Scientist: The target is a Providencia protein containing a nucleic acid/nucleotide deaminase domain, and the binder is a nanobody.

The target sequence, possibly a single domain: MPYGEGLSQSVIDQRILDGNFNAKGTNYATINYTKDGKNYIDVVRNDLGFLHSEEKLIAKYANKPGITINEIFSERHPCNSCNSLVNKYSPKNTYSFNYNSSGRKDLQHRLNNIKKTC

The starting binder: QVQLQESGGGLVQAGGSLRLSCTTSGFIDDSYVMSWFRQAPGEEREFVGAIAWLSGRTDYADSVKGRFTISRDNAKNTFYLQMNSLKTEDTAVYYCAARDVLKSERREDADYWGQGTQVTVSS

Co-folded model of the target and the binder:
């Protein structure tokens, strides 16, 4: 998914709000879910010391009464264990950058440009 | 309510190995991070390592990377700390802990703590 389209805009908005434009060691993810017939969005980042953003979203929203997960977006393609996890609980999973050093550099380039236009 | 109990501590010579266990009295679900901490006399408690119950992913403090391994037994509410190549600096009381991922994002935080088990590494 192109960065800045769909759910990825919510990640950009949250990075701006947090003042975080450093791709190294950070990854943001967004969930779209339905509760009581209404759609909601939540944005999280990875723990500084451990948990991936995808793990946090699944822990928060999977198997919860009245919640239907519609889509999860992650900035980078999830790692193998996190990819299996999101595929288990979400019918639609999207990302913008590969899980490698090239993808991190591309994300950093986009964040630098976003920071200049704030 | 979750109760945690460590076992497997003791005296071991430097270069040796020891395996600690942490057994829970309650069900630990997918929303927990299970961790090991240690505290030497006169020092602050320090993070040793953690396992995310949901994914099985682990992480470790730099001081123990490559020597210590955390694992879990899915059939039992138990997780382990395998300690290899032990050094005298590893002497401490070791604690297992559980953190609800929805309450805190700091690896130093925990909602439940065990009582601790003594590990003593002699030269």
């Amino acid at each position: 998914m192109p960065y800045g389209e769909g759910l990825s805009q919510s990640v950009i908005d949250q990075r701006i709000l947090d003042g975080n434009f450093n791709a190294k060691g950070t990854n943001y993810a967004t969930i779209n879910y339905t509760k009581d017939g209404k759609n909601y969005i939540d944005v999280v980042r990875n723990d500084l010391g451990f948990l991936h953003s995808e793990e946090k979203l699944i822990a928060k929203y999977a198997n919860k009464p009245g919640i239907t997960i519609n889509e999860i977006f992650s900035e980078r393609h999830p790692c193998n264990s996190c990819n299996s996890l999101v595929n288990k609980y979400s019918p639609k999973n999207t990302y913008s950058f590969n899980y490698n050093s090239s993808g991190r550099k591309d994300l950093q380039h986009r964040l630098n440009n976003i920071k200049k236009t704030c | 309510q979750v109760q945690l109990q460590e076992s497997g501590g003791g005296l071991v010579q430097a270069g040796g190995s020891l395996r600690l266990s942490c057994t829970t009295s309650g069900f630990i679900d997918d929303s927990y991070v299970m961790s090991w901490f240690r505290q030497a006399p006169g020092e602050e408690r320090e993070f040793v390592g953690a396992i995310a119950w949901l994914s099985g992913r682990t992480d470790y403090a730099d001081s123990v990377k490559g020597r210590f391994t955390i694992s879990r037994d899915n059939a039992k509410n138990t997780f382990y700390l395998q300690m290899n190549s032990l050094k005298t600096e590893d002497t401490a009381v070791y604690y297992c802990a559980a953190r609800d991922v929805l309450k805190s994002e700091r690896r130093e935080d925990a909602d439940y703590w065990g009582q601790g088990t003594q590990v003593t590494v002699s030269s």

Where do they meet?

Colleague: Along the target's helix from Glu55 to Lys60 and the preceding loop, which carries Asp47, Phe50, Leu51 and His52. Numbering is sequential along each chain, with no antibody scheme. All structures and outcomes here are computed predictions, not measurements.

Scientist: The first trial puts glutamate in place of the binder's Arg57, glycine in place of Arg99 and glutamate in place of Val101. Does that reduce binding?

Colleague: Yes, predicted binding falls sharply. Arg57, in CDR2, hydrogen-bonds to the target's His52 and Phe50 backbone and forms a salt bridge with its Glu55. In CDR3, Arg99 pairs with target Asp47, and Val101 rests on target Leu51. The variant has no reliable pose, but losing positive charges beside acidic partners is a plausible cause.

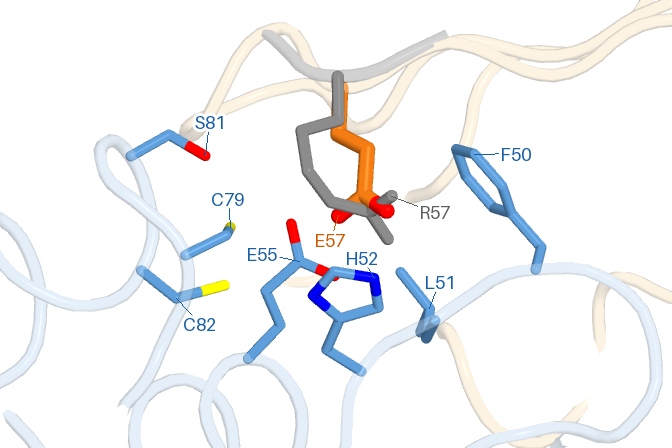
Glutamate in place of Arg57, laid onto the earlier pose near target Phe50, His52 and Glu55, with the old side chain gray, the new one orange and the target's residues blue. The close-ups each come from a single predicted structure, whose polar contacts are dashed; only those that persist from model to model count as bonds in the text.

Scientist: Would threonine in place of Glu105 and phenylalanine in place of Arg107 strengthen the starting binder's grip?

Colleague: No, the modelled grip weakens. These CDR3 swaps remove a salt bridge to target Lys56 and a residue that only grazes target Gly49. The new side chains cannot be placed confidently, so the cause is unclear.

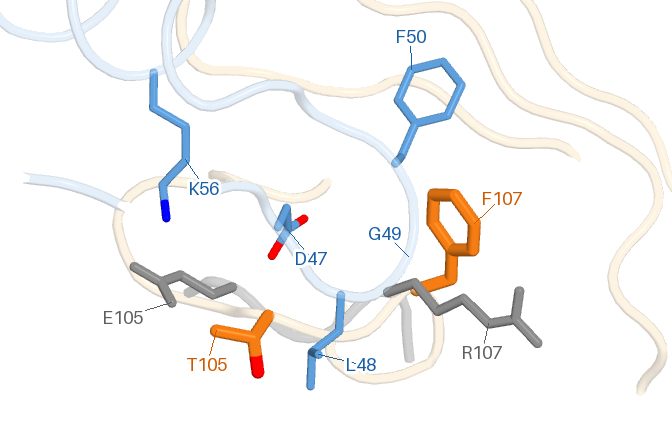
Threonine in place of Glu105 and phenylalanine in place of Arg107, near target Gly49 and Lys56.

Scientist: If we introduce glutamate in place of Arg57 and isoleucine in place of Leu102, should the binder improve?

Colleague: No, expect a steep decline. Leu102, in CDR3, lies against target Lys60, and the variant's contacts are uncertain. Glutamate at binder position 57 may repel target Glu55, which arginine attracts.

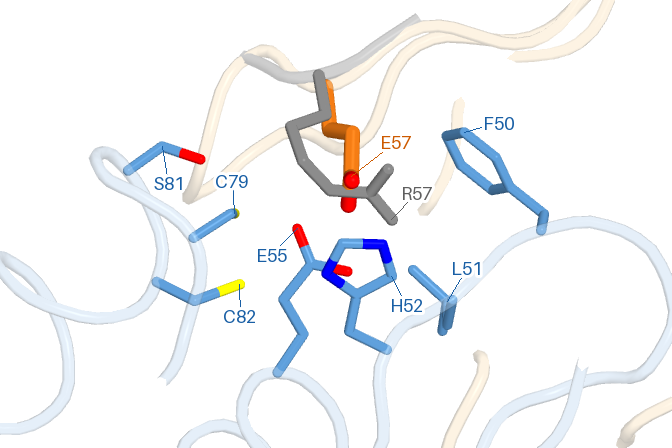
Glutamate in place of Arg57, laid onto the earlier pose beside target His52 and Glu55.

Scientist: Does tyrosine in place of the binder's Arg57, with methionine in place of Thr58, reduce binding?

Colleague: Yes, the predicted loss is large. Thr58 only brushes target Phe50, and no dependable pose emerges after the swaps. Tyrosine is neutral, so simply losing arginine's bonds may be costly, though the methionine could contribute.

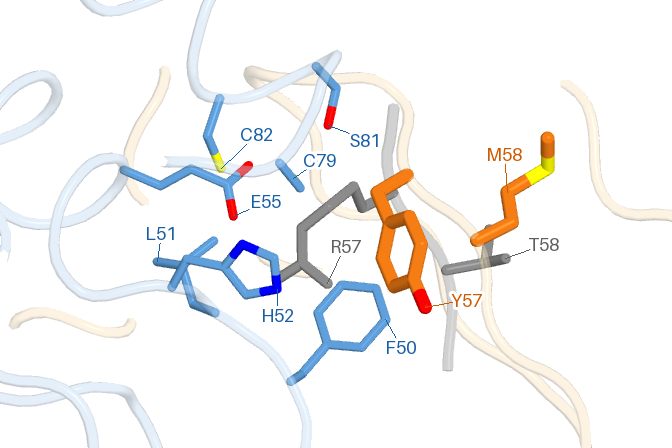
Tyrosine in place of Arg57 and methionine in place of Thr58, near target Phe50, His52 and Glu55.

Scientist: Would methionine in place of Leu102 and proline in place of Glu105 strengthen the binder's grip?

Colleague: Yes, predicted binding is far stronger, and this becomes the best design so far. Where leucine meets only target Lys60, Met102 also reaches the target's Asp42, Val44, Lys56 and Leu57. Its flexible, unbranched chain seems to fit between strand and helix. Pro105 gives up the salt bridge to target Lys56, but lies against the target's Arg45 and Asp47 and makes a backbone hydrogen bond with its Leu48.

Elsewhere, binder Asp100 gains a salt bridge to target Lys60, some packing on the target's loop is lost, and binder Arg99 comes near the like charge of target Lys56. Neither swap can take sole credit.

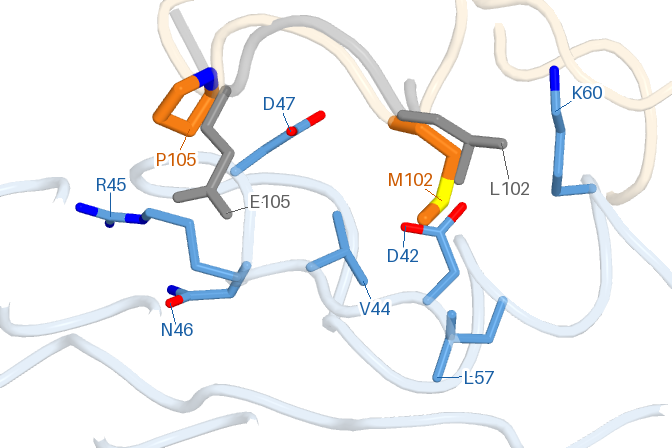
Methionine in place of Leu102 and proline in place of Glu105, with the old binder laid onto the new pose, near target Val44, Asp47, Leu57 and Lys60.

Scientist: Keeping those, if we add methionine in place of both Ser31 and Leu54, and then isoleucine in place of Met102, should the binder improve?

Colleague: No, expect a large decline. The pose shifts, and Ile102 finds no lasting contact, perhaps because its branched chain fits poorly. Met31, in CDR1, meets target Ala59 instead of Lys60, while Met54, in CDR2, trades target Ile58 for Glu55 and Leu85. The salt bridges to target Asp47 and Lys60 disappear.

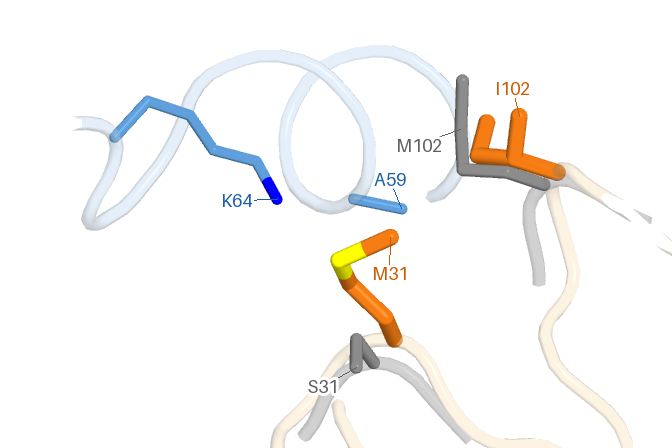
Isoleucine in place of Met102 and methionine in place of Ser31, with the old binder laid onto the new pose and target Ala59 and Lys64 drawn.

Scientist: Back on the best design so far, does lysine in place of Arg99, with valine in place of Met102, reduce binding?

Colleague: Yes, computed binding drops steeply, and the pose is uncertain. Lysine keeps the charge but lacks arginine's forked tip for pairing with target Asp47. Valine is probably too short to span the target's strand and helix.

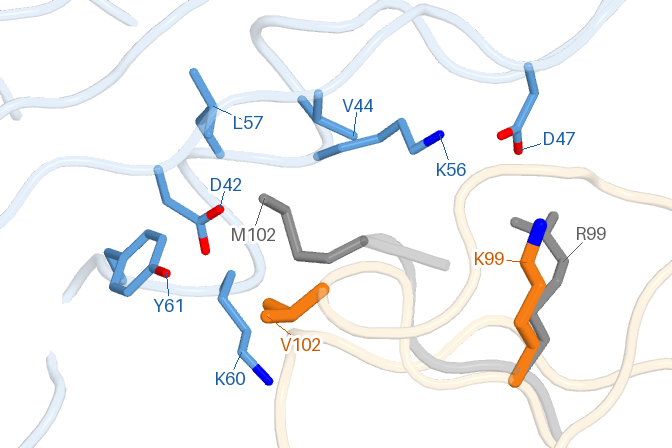
Valine in place of Met102 and lysine in place of Arg99, laid onto the earlier pose near target Val44, Asp47 and Leu57.

Scientist: Would aspartate in place of Ser31 and glutamate in place of Thr58 tighten the binder's hold?

Colleague: No, the predicted hold weakens. Asp31 still rests on target Lys60, and Glu58, like threonine, just skims target Phe50. The contacts don't explain the decline.

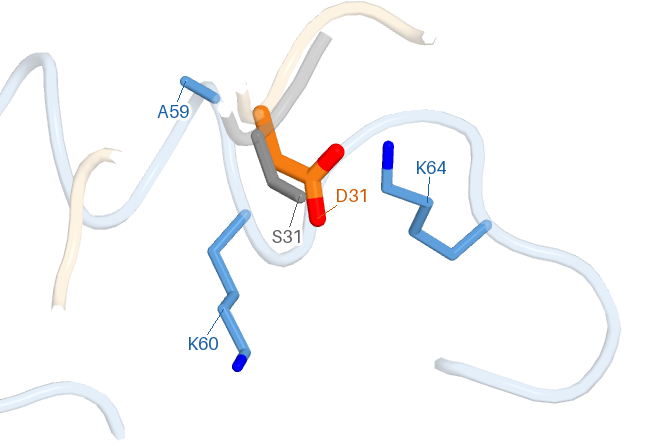
Aspartate in place of Ser31, near target Ala59, Lys60 and Lys64.

Scientist: If CDR2 takes leucine in place of Ala52, valine in place of Trp53 and histidine in place of Leu54, should the binder improve?

Colleague: Yes, improvement is expected, and all three carry forward. The longer Leu52 keeps target Leu51 and adds Ala59, possibly filling space between loop and helix. His54 keeps target Ala59 but loses Ile58, and binder position 53 has no stable contact before or after. Binder Asp29 and Asp30 gain salt bridges to target Lys64, while binder Pro105 loses its backbone hydrogen bond. The gain belongs to the swaps as a group.

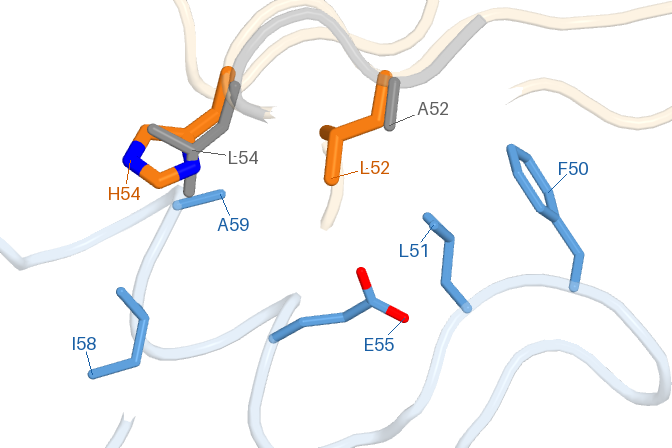
Leucine in place of Ala52 and histidine in place of Leu54, near target Leu51, Ile58 and Ala59.

Scientist: Does asparagine in place of the binder's Asp30, with serine in place of Arg107, reduce binding?

Colleague: No, predicted binding increases, making this the best design so far. Asn30, in CDR1, loses the salt bridge and only grazes target Lys64 and Ala59. Neither side chain at binder position 107 holds a steady contact, so the contacts leave this gain unexplained.

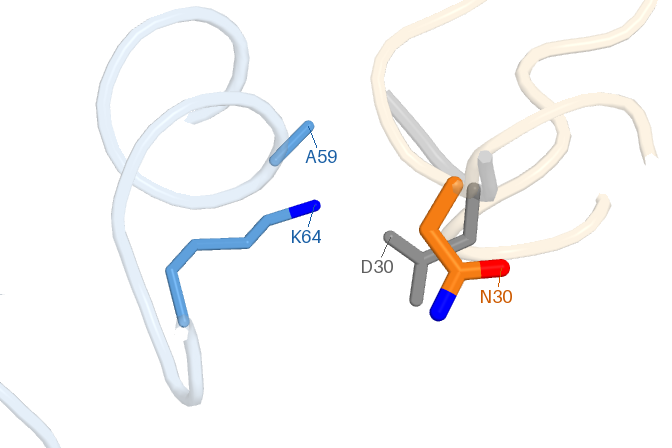
Asparagine in place of Asp30, near target Ala59 and Lys64.

Scientist: Would aspartate in place of His54 and leucine in place of Val101 strengthen that binder's grip?

Colleague: No, the modelled grip is much weaker. His54 touches target Ala59, while Val101 sits against target Lys56 and Lys60, with a backbone hydrogen bond to the former. The variant has no trustworthy pose. Leucine might crowd the helix, and aspartate might be repelled by target Glu55.

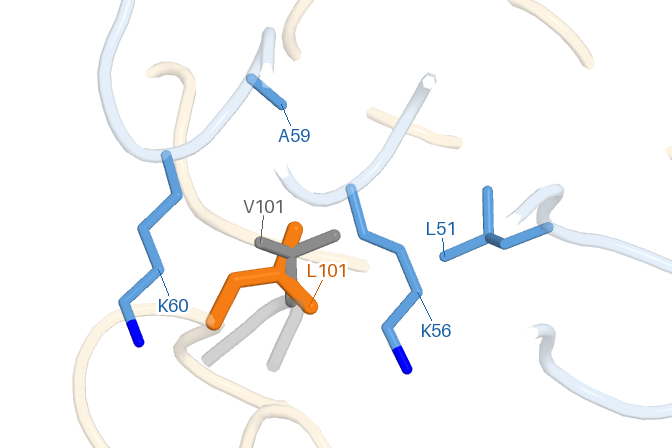
Leucine in place of Val101, near target Lys56 and Lys60.

Scientist: With alanine in place of Arg57 and tyrosine in place of Val101, should we expect a better binder?

Colleague: No, expect a much poorer one. The new contacts are uncertain, but alanine cannot replace arginine's bonds to target Glu55 and Phe50, and tyrosine may be too bulky against the target's helix.

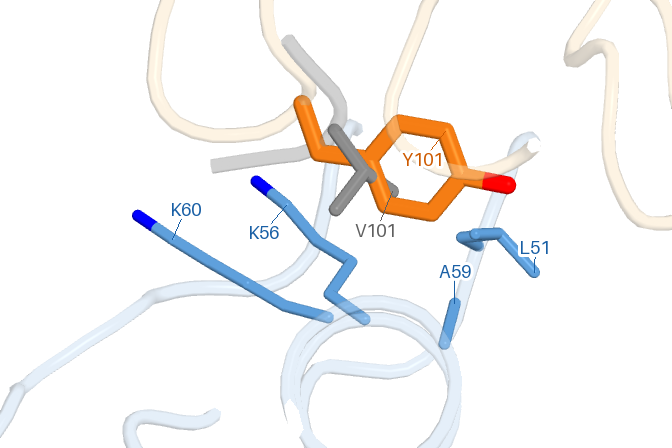
Tyrosine in place of Val101, near target Leu51, Lys56 and Lys60.

Scientist: Does alanine in place of the binder's Leu52, with leucine in place of Met102, reduce binding?

Colleague: Yes, the predicted reduction is large. Both swaps restore starting residues, and no convincing pose results. They plausibly give up Leu52's reach to target Ala59 and Met102's fit against the target's strand.

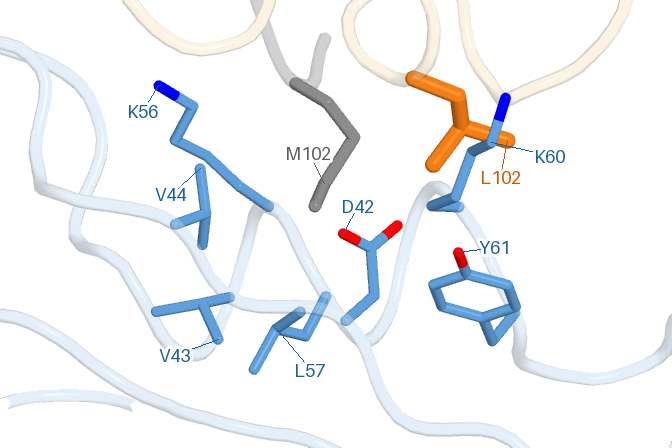
Leucine in place of Met102, laid onto the earlier pose near target Asp42, Val44, Leu57 and Lys60.

Scientist: Would valine in place of Arg99 and leucine in place of Met102 strengthen the binder's hold?

Colleague: No, the computed hold weakens. Val99 loses the salt bridge to target Asp47. Leu102 touches target Val44, Lys56 and Lys60 but misses Asp42 and Leu57, and binder Val101 loses its backbone hydrogen bond. Removing a positive charge near target Lys56 apparently doesn't compensate.

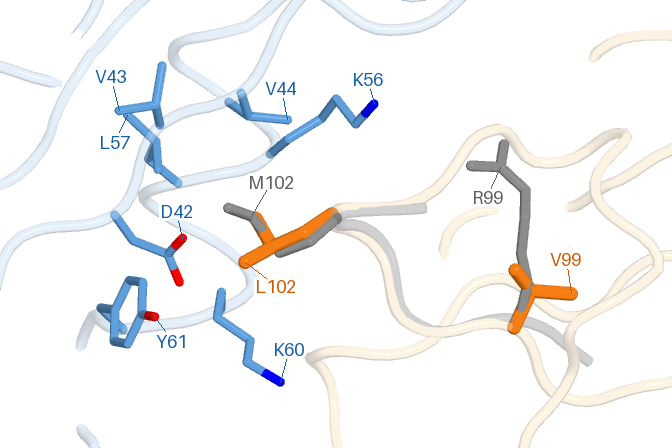
Leucine in place of Met102 and valine in place of Arg99, near target Val44, Asp47, Lys56 and Lys60.

Scientist: If we introduce glycine in place of Asn30 and alanine in place of Lys103, should the binder improve?

Colleague: No, expect a decline. Gly30 loses a faint contact with target Lys64, and Ala103, in CDR3, loses one with target Asp47. Such marginal changes offer no clear explanation.

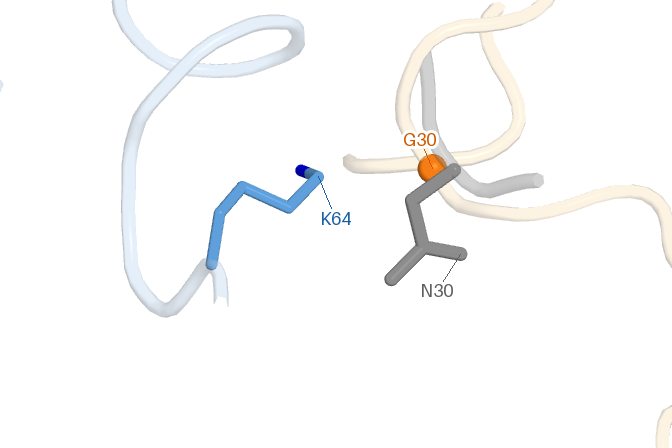
Glycine in place of Asn30, with target Lys64.

Scientist: Which design is best overall?

Colleague: The one from the tenth trial, predicted to bind far better than the start. It carries Asn30, Leu52, Val53, His54, Met102, Pro105 and Ser107.

Its sequence: QVQLQESGGGLVQAGGSLRLSCTTSGFIDNSYVMSWFRQAPGEEREFVGAILVHSGRTDYADSVKGRFTISRDNAKNTFYLQMNSLKTEDTAVYYCAARDVMKSPRSEDADYWGQGTQVTVSS

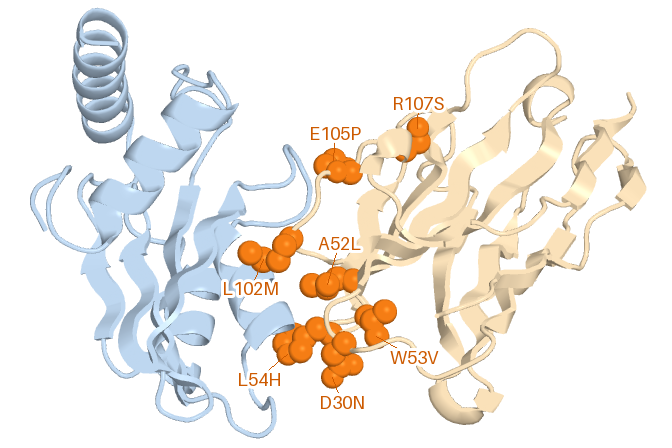
The final complex, with the target pale blue, the binder pale orange and side chains that differ from the start as orange spheres.

Scientist: So what does this target want from a binder?

Colleague: The predictions favor complementary charges: binder Arg57 and Arg99 facing target Glu55 and Asp47, and binder Asp100 and Asp29 facing target Lys60 and Lys64. For packing, they favor a flexible Met102 between the target's strand and helix, a compact Val101 against that helix, Leu52 bridging target Leu51 and Ala59, and Pro105 beside target Asp47.

They disfavor replacing either arginine, putting a branched side chain at binder position 102, or enlarging Val101. Every trial combines swaps, so each preference for a single position remains an inference.